The target is Proteasome assembly chaperone 4 from Daphnia: MSPIGIHQFSGKVLDKNVCFQALKLTDQLLLWIGMESDPSFKDFAVAMSTPYEKSPTTVKMLGDPSSLTSSTLASRLSKRCKKPVFVSFNISETNQELFTKIEERLLEEIMISPELF

The starting binder is a nanobody, numbered sequentially along its chain: QVQLVESGGGLVQSGDSLRLSCTASGRGQLFLRRGWYRQAPGKRRELVADISFLGFTNYADSVKGRFTISRDNTKDTVYLQMNSLKPEDTAVYYCNARGLRGSDDYWGKGTQVTVSS

All structures and binding effects described here are computed, and none has been measured.

The first trial makes the substitution L100N in the binder's CDR3, where Leu100 packs against the target's Glu108 and Met111. Predicted affinity falls sharply, and no reliable bound arrangement emerges. A polar amide is probably a poor replacement for a hydrocarbon side chain beside methionine.

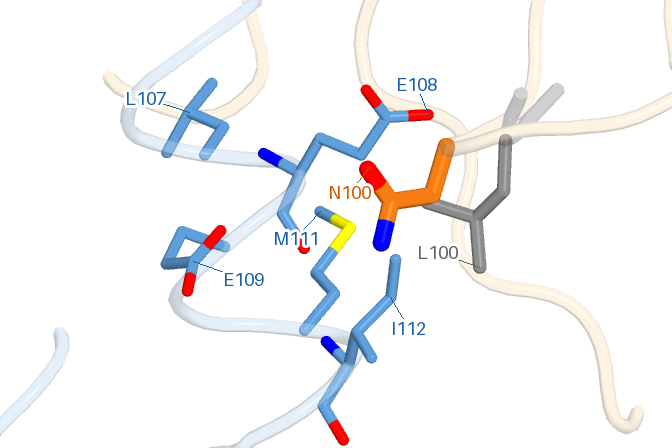
L100N laid onto the earlier design's pose near Glu108 and Met111, with the old side chain gray, the new one orange and target residues blue. In every panel, a dashed line is a polar contact in that particular model; the text follows the consensus of the predictions, so the two can differ.

F56Q alters CDR2, where the ring of Phe56 lies against Thr72, Leu73, Arg76, Phe99 and Glu103 of the target. The variant scores far below the starting design. Its placement is uncertain, but flexible, polar glutamine presumably cannot cover this partly hydrophobic surface as a flat ring does.

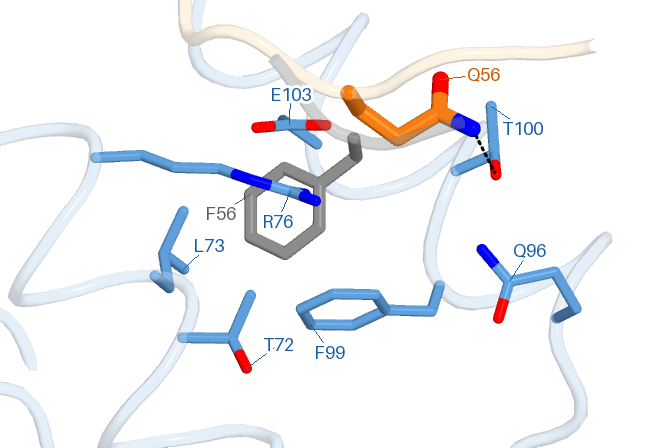
F56Q with target residues including Leu73, Arg76 and Phe99.

G55P replaces the neighboring glycine, whose backbone hydrogen-bonds to the target's Arg76. The modelled interaction gets much weaker, with no dependable pose. Glycine allows backbone angles that other residues resist, and proline may force this part of CDR2 out of shape.

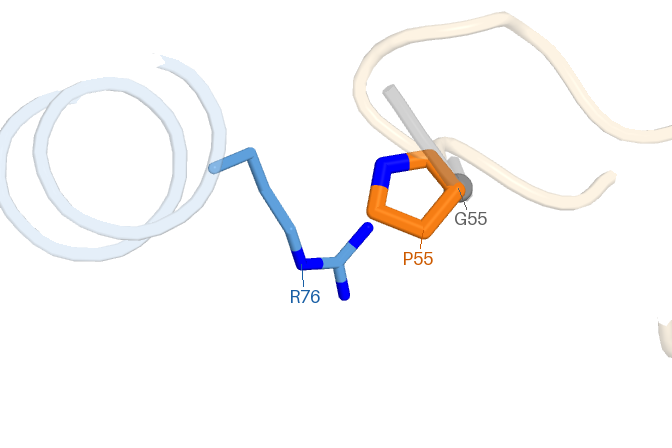
G55P laid onto the earlier design's pose beside Arg76.

L100P returns to the CDR3 leucine that contacts the target's Glu108 and Met111. Predicted affinity rises, and this variant becomes the best design so far. Pro100 keeps both partners and also reaches Ile112, although the binder's Arg33 loses its packing on Thr100 and its Arg101 loses both packing and a backbone hydrogen bond with Glu108. Unlike asparagine, proline keeps the position nonpolar, and it may also stiffen the loop in a useful shape.

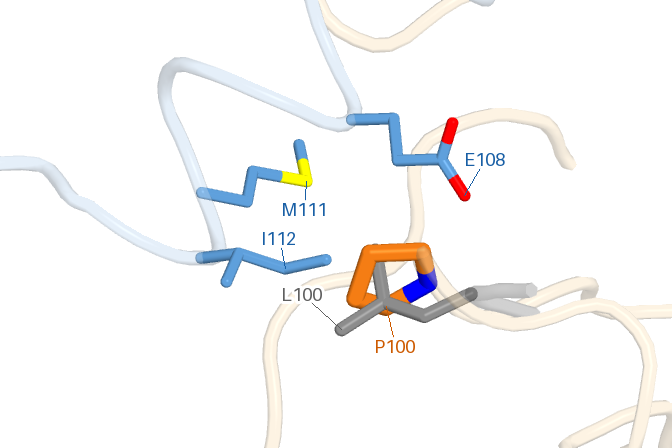
L100P with Glu108, Met111 and Ile112.

With Pro100 carried forward, N58G removes a CDR2 side chain that hydrogen-bonds to the target's Gln96 and Thr100 and packs against Gln96. The substitution is computed to be strongly unfavorable. No trustworthy pose is found, though lost side-chain contact and a looser backbone are both plausible causes.

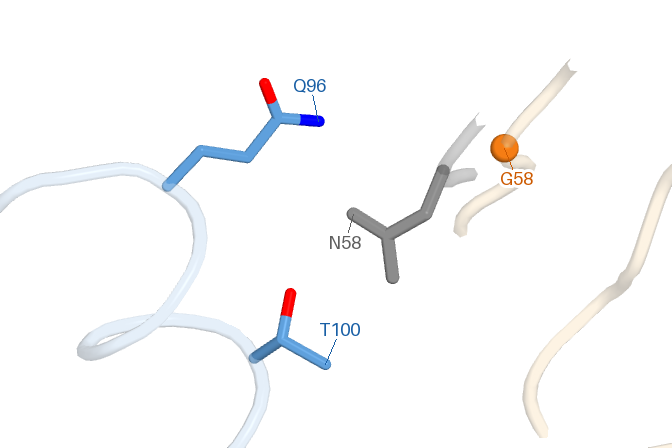
N58G with Gln96 and Thr100.

G55Y puts an aromatic residue in place of the glycine whose backbone bonds to the target's Arg76. It scores below the best design so far. The hydrogen bond survives, so the contacts do not explain the decline. Together with the proline result, it suggests that the loop benefits from glycine's conformational freedom.

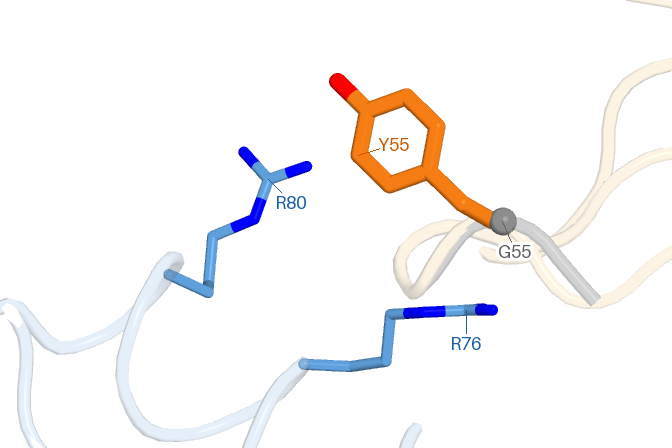
G55Y with Arg76 and Arg80.

The next trial, L32I, moves to CDR1, where Leu32 now rests on the target's Glu104, Leu107 and Met111. The modelled interaction gets stronger, and Ile32 joins Pro100 in the best design so far. Isoleucine touches the same residues, so no new partner accounts for the gain. Branching closer to the backbone may fit this surface better or steady the loop.

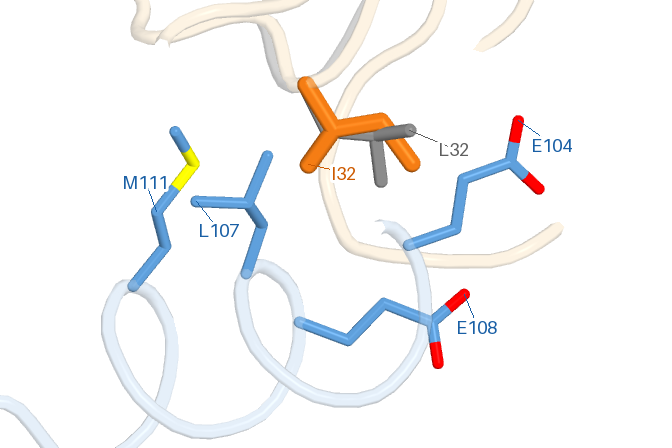
L32I with Glu104, Leu107, Glu108 and Met111.

N58L exchanges the asparagine that hydrogen-bonds to the target's Gln96 and Thr100 for a nonpolar residue of similar size. Predicted affinity is essentially unchanged, and Asn58 stays. Leucine packs against both partners without the hydrogen bonds, while the binder's Arg33 gains packing on Glu104. Packing can apparently stand in for polar bonding here, whereas glycine offers no side chain for either.

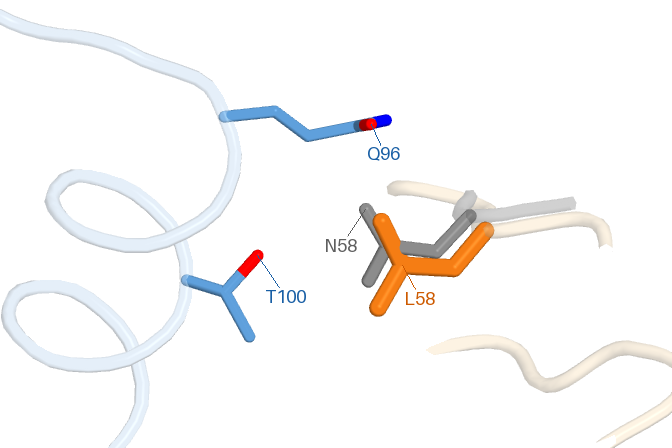
N58L with Gln96 and Thr100.

F56P replaces the phenylalanine that spans the target's Thr72, Leu73, Arg76, Phe99 and Glu103. The result scores far below the best design so far. Pro56 retains only Arg76, and the losses spread: the binder's Arg33 and Ser52 lose their salt bridge and hydrogen bond to Glu103, and Leu54 loses its backbone bond to Arg76. New packing of Ile32 on Glu108 does not compensate. Proline probably both vacates the ring's site and distorts CDR2.

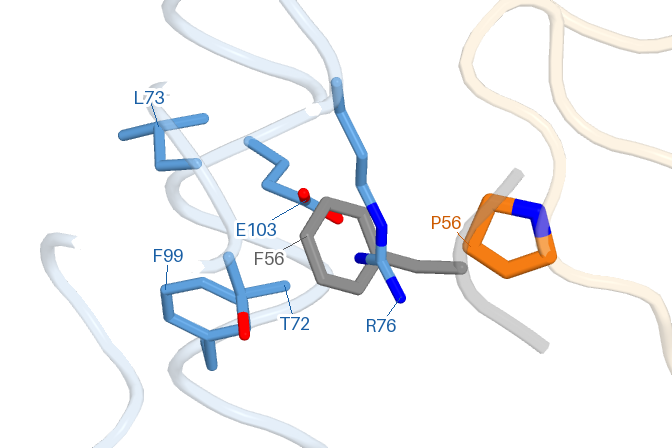
F56P with Thr72, Leu73, Arg76, Phe99 and Glu103.

In CDR3, R98N removes an arginine that forms a salt bridge with the target's Glu104. Predicted affinity falls steeply, and the variant cannot be placed with confidence. Asparagine is shorter and neutral, so it likely lacks both the reach and the charge to pair with this glutamate.

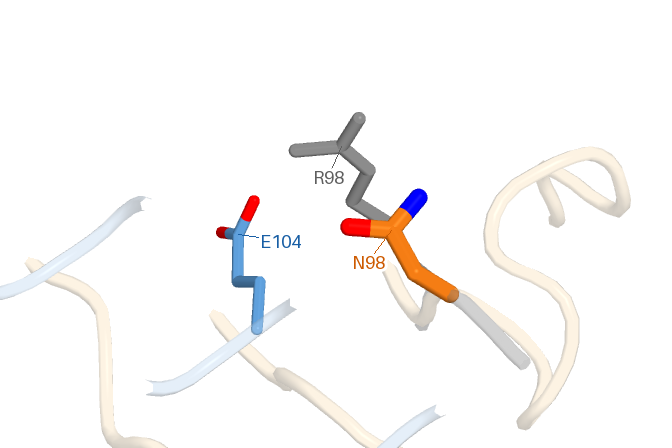
R98N laid onto the earlier design's pose near Glu104.

L54I changes a CDR2 leucine that packs against the target's Arg76, Leu77, Arg80 and Leu107 and makes a backbone hydrogen bond to Arg76. This is computed to be highly unfavorable. Ile54 keeps the same packing partners but loses the hydrogen bond, perhaps because its branch crowds the backbone and shifts it. The same exchange thus has opposite predicted effects at positions 32 and 54.

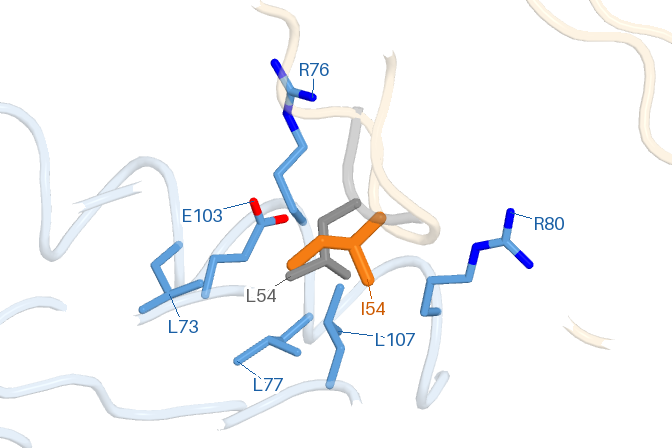
L54I with target residues including Arg76, Leu77, Arg80 and Leu107.

F56Y adds a hydroxyl to the binder ring that sits against the target's Leu73, Phe99 and their neighbors. The modelled interaction becomes far weaker, and no credible pose results. Aromatic character alone is evidently insufficient, and the site may have no room or bonding partner for a polar tip.

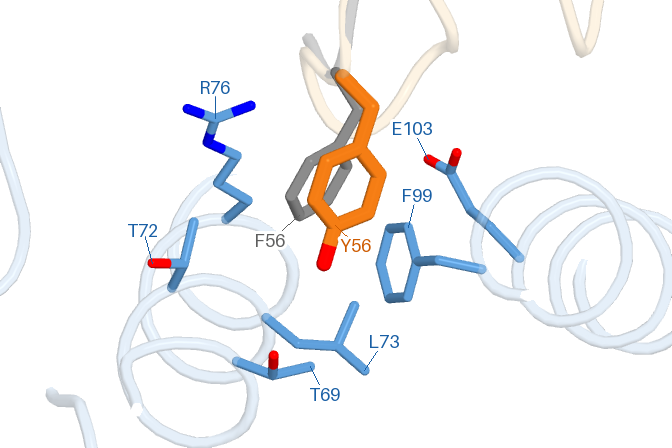
F56Y laid onto the earlier design's pose, with target residues including Thr69, Thr72, Leu73 and Phe99.

T57V swaps a hydroxyl for a methyl group at a CDR2 position that only grazes the target's Gln96. The variant scores about level with the best design so far and is not retained. Valine makes the same marginal contact, so polarity here probably matters little.

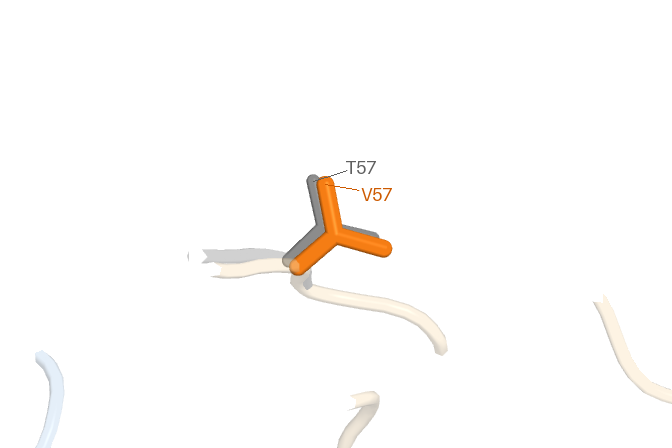
T57V, with no target residue close enough to be drawn.

F31Y adds a hydroxyl to a CDR1 phenylalanine that lies just within reach of the target's Met111. Predicted affinity holds steady, and Phe31 is kept. Tyrosine remains equally peripheral, which likely explains why a change so costly at position 56 is tolerated here.

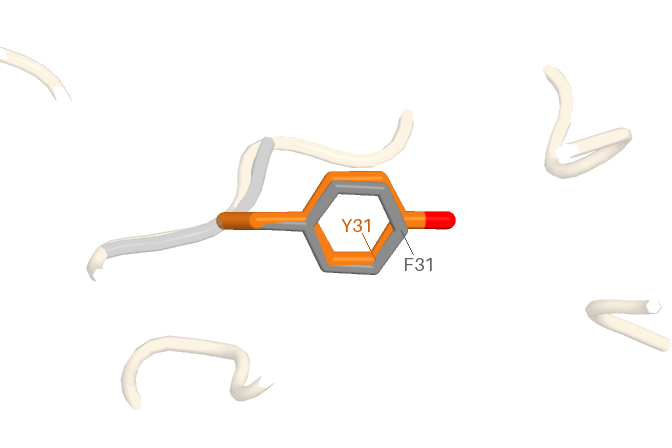
F31Y, with no target residue near enough to appear.

I32F enlarges the CDR1 side chain that packs on the target's Glu104, Leu107 and Met111. Computed binding weakens greatly, leaving the pose undetermined. Since leucine and isoleucine are both accommodated, the rigid ring is probably too bulky for the space.

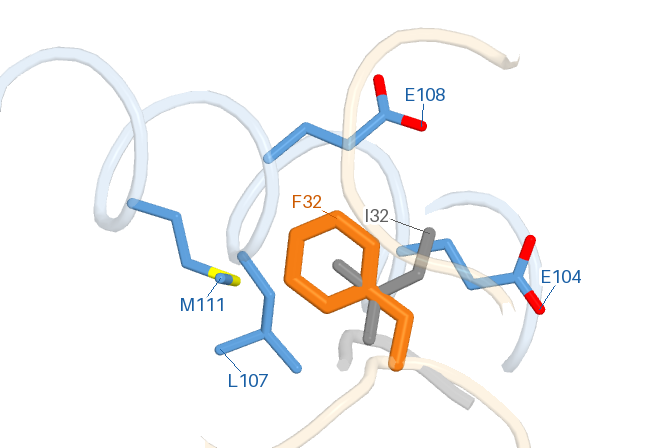
I32F with Glu104, Leu107, Glu108 and Met111.

F56H places an imidazole where the binder's phenyl ring meets the target's Thr72, Leu73, Arg76, Phe99 and Glu103. It scores far below the best design so far, without a convincing bound arrangement. Histidine is flat but smaller and more polar. Taken with glutamine, proline and tyrosine, it points to a site that requires both phenylalanine's shape and its nonpolar surface.

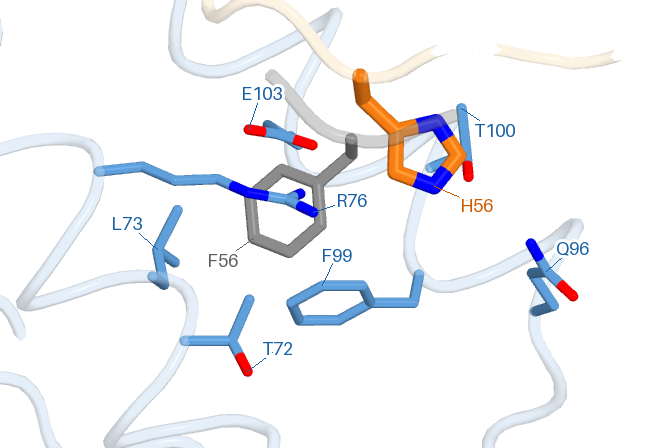
F56H with target residues including Leu73, Arg76, Phe99 and Glu103.

N58G is tried again, now with Ile32 present, removing the side chain that bonds to the target's Gln96 and Thr100. Predicted affinity falls, though less severely than before. This time a pose is obtained, in which Gly58 only brushes Gln96 and the hydrogen bonds are gone. That supports the inference that this position needs a side chain in contact with the target.

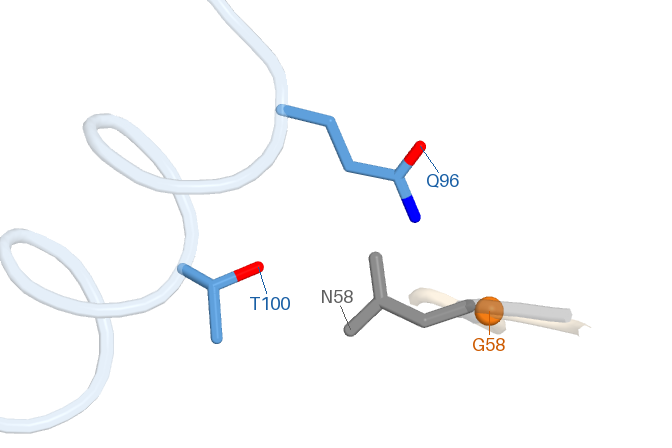
N58G in the Ile32 design, with Gln96 and Thr100.

The best design overall is L32I+L100P, which scores far above the starting nanobody and has a confidently predicted interface: QVQLVESGGGLVQSGDSLRLSCTASGRGQLFIRRGWYRQAPGKRRELVADISFLGFTNYADSVKGRFTISRDNTKDTVYLQMNSLKPEDTAVYYCNARGPRGSDDYWGKGTQVTVSS

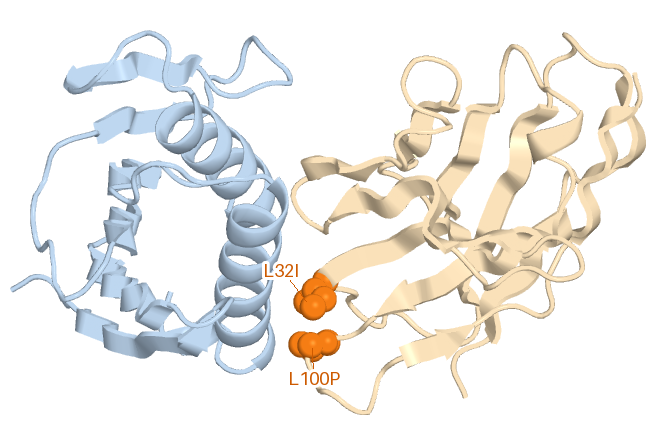
The whole final complex, with the target pale blue, the binder pale orange and the side chains changed by L32I+L100P as orange spheres.

The predictions favor a binder that covers this helical surface with closely fitted nonpolar side chains and pairs its glutamates with arginines. In CDR2, they favor phenylalanine at position 56 against the target's Leu73 and Phe99, and leucine at 54 against Leu77 and Leu107. Glycine is preferred at 55, and its backbone, like that of Leu54, bonds to Arg76. Position 58 needs a side chain that reaches Gln96 and Thr100, with asparagine and leucine serving about equally.

Around the target's Met111, the preferred binder residues are isoleucine at 32 and proline at 100, the latter also meeting Ile112. The binder's Leu30 and Phe53 pack on Met111 too, but were not varied. Among polar contacts, the predictions favor keeping Arg98 paired with the target's Glu104. The binder's Arg33 also bridges to Glu103 and Glu104, and Ser52 bonds to Glu103, though neither was tested by substitution.

Peripheral binder positions 31 and 57 accept conservative changes with no predicted gain. The changes to avoid are a polar amide at 100, a bulky ring at 32, loss of the arginine at 98, glycine at 58, and replacements at 54 to 56, where even close chemical relatives are computed to weaken binding substantially.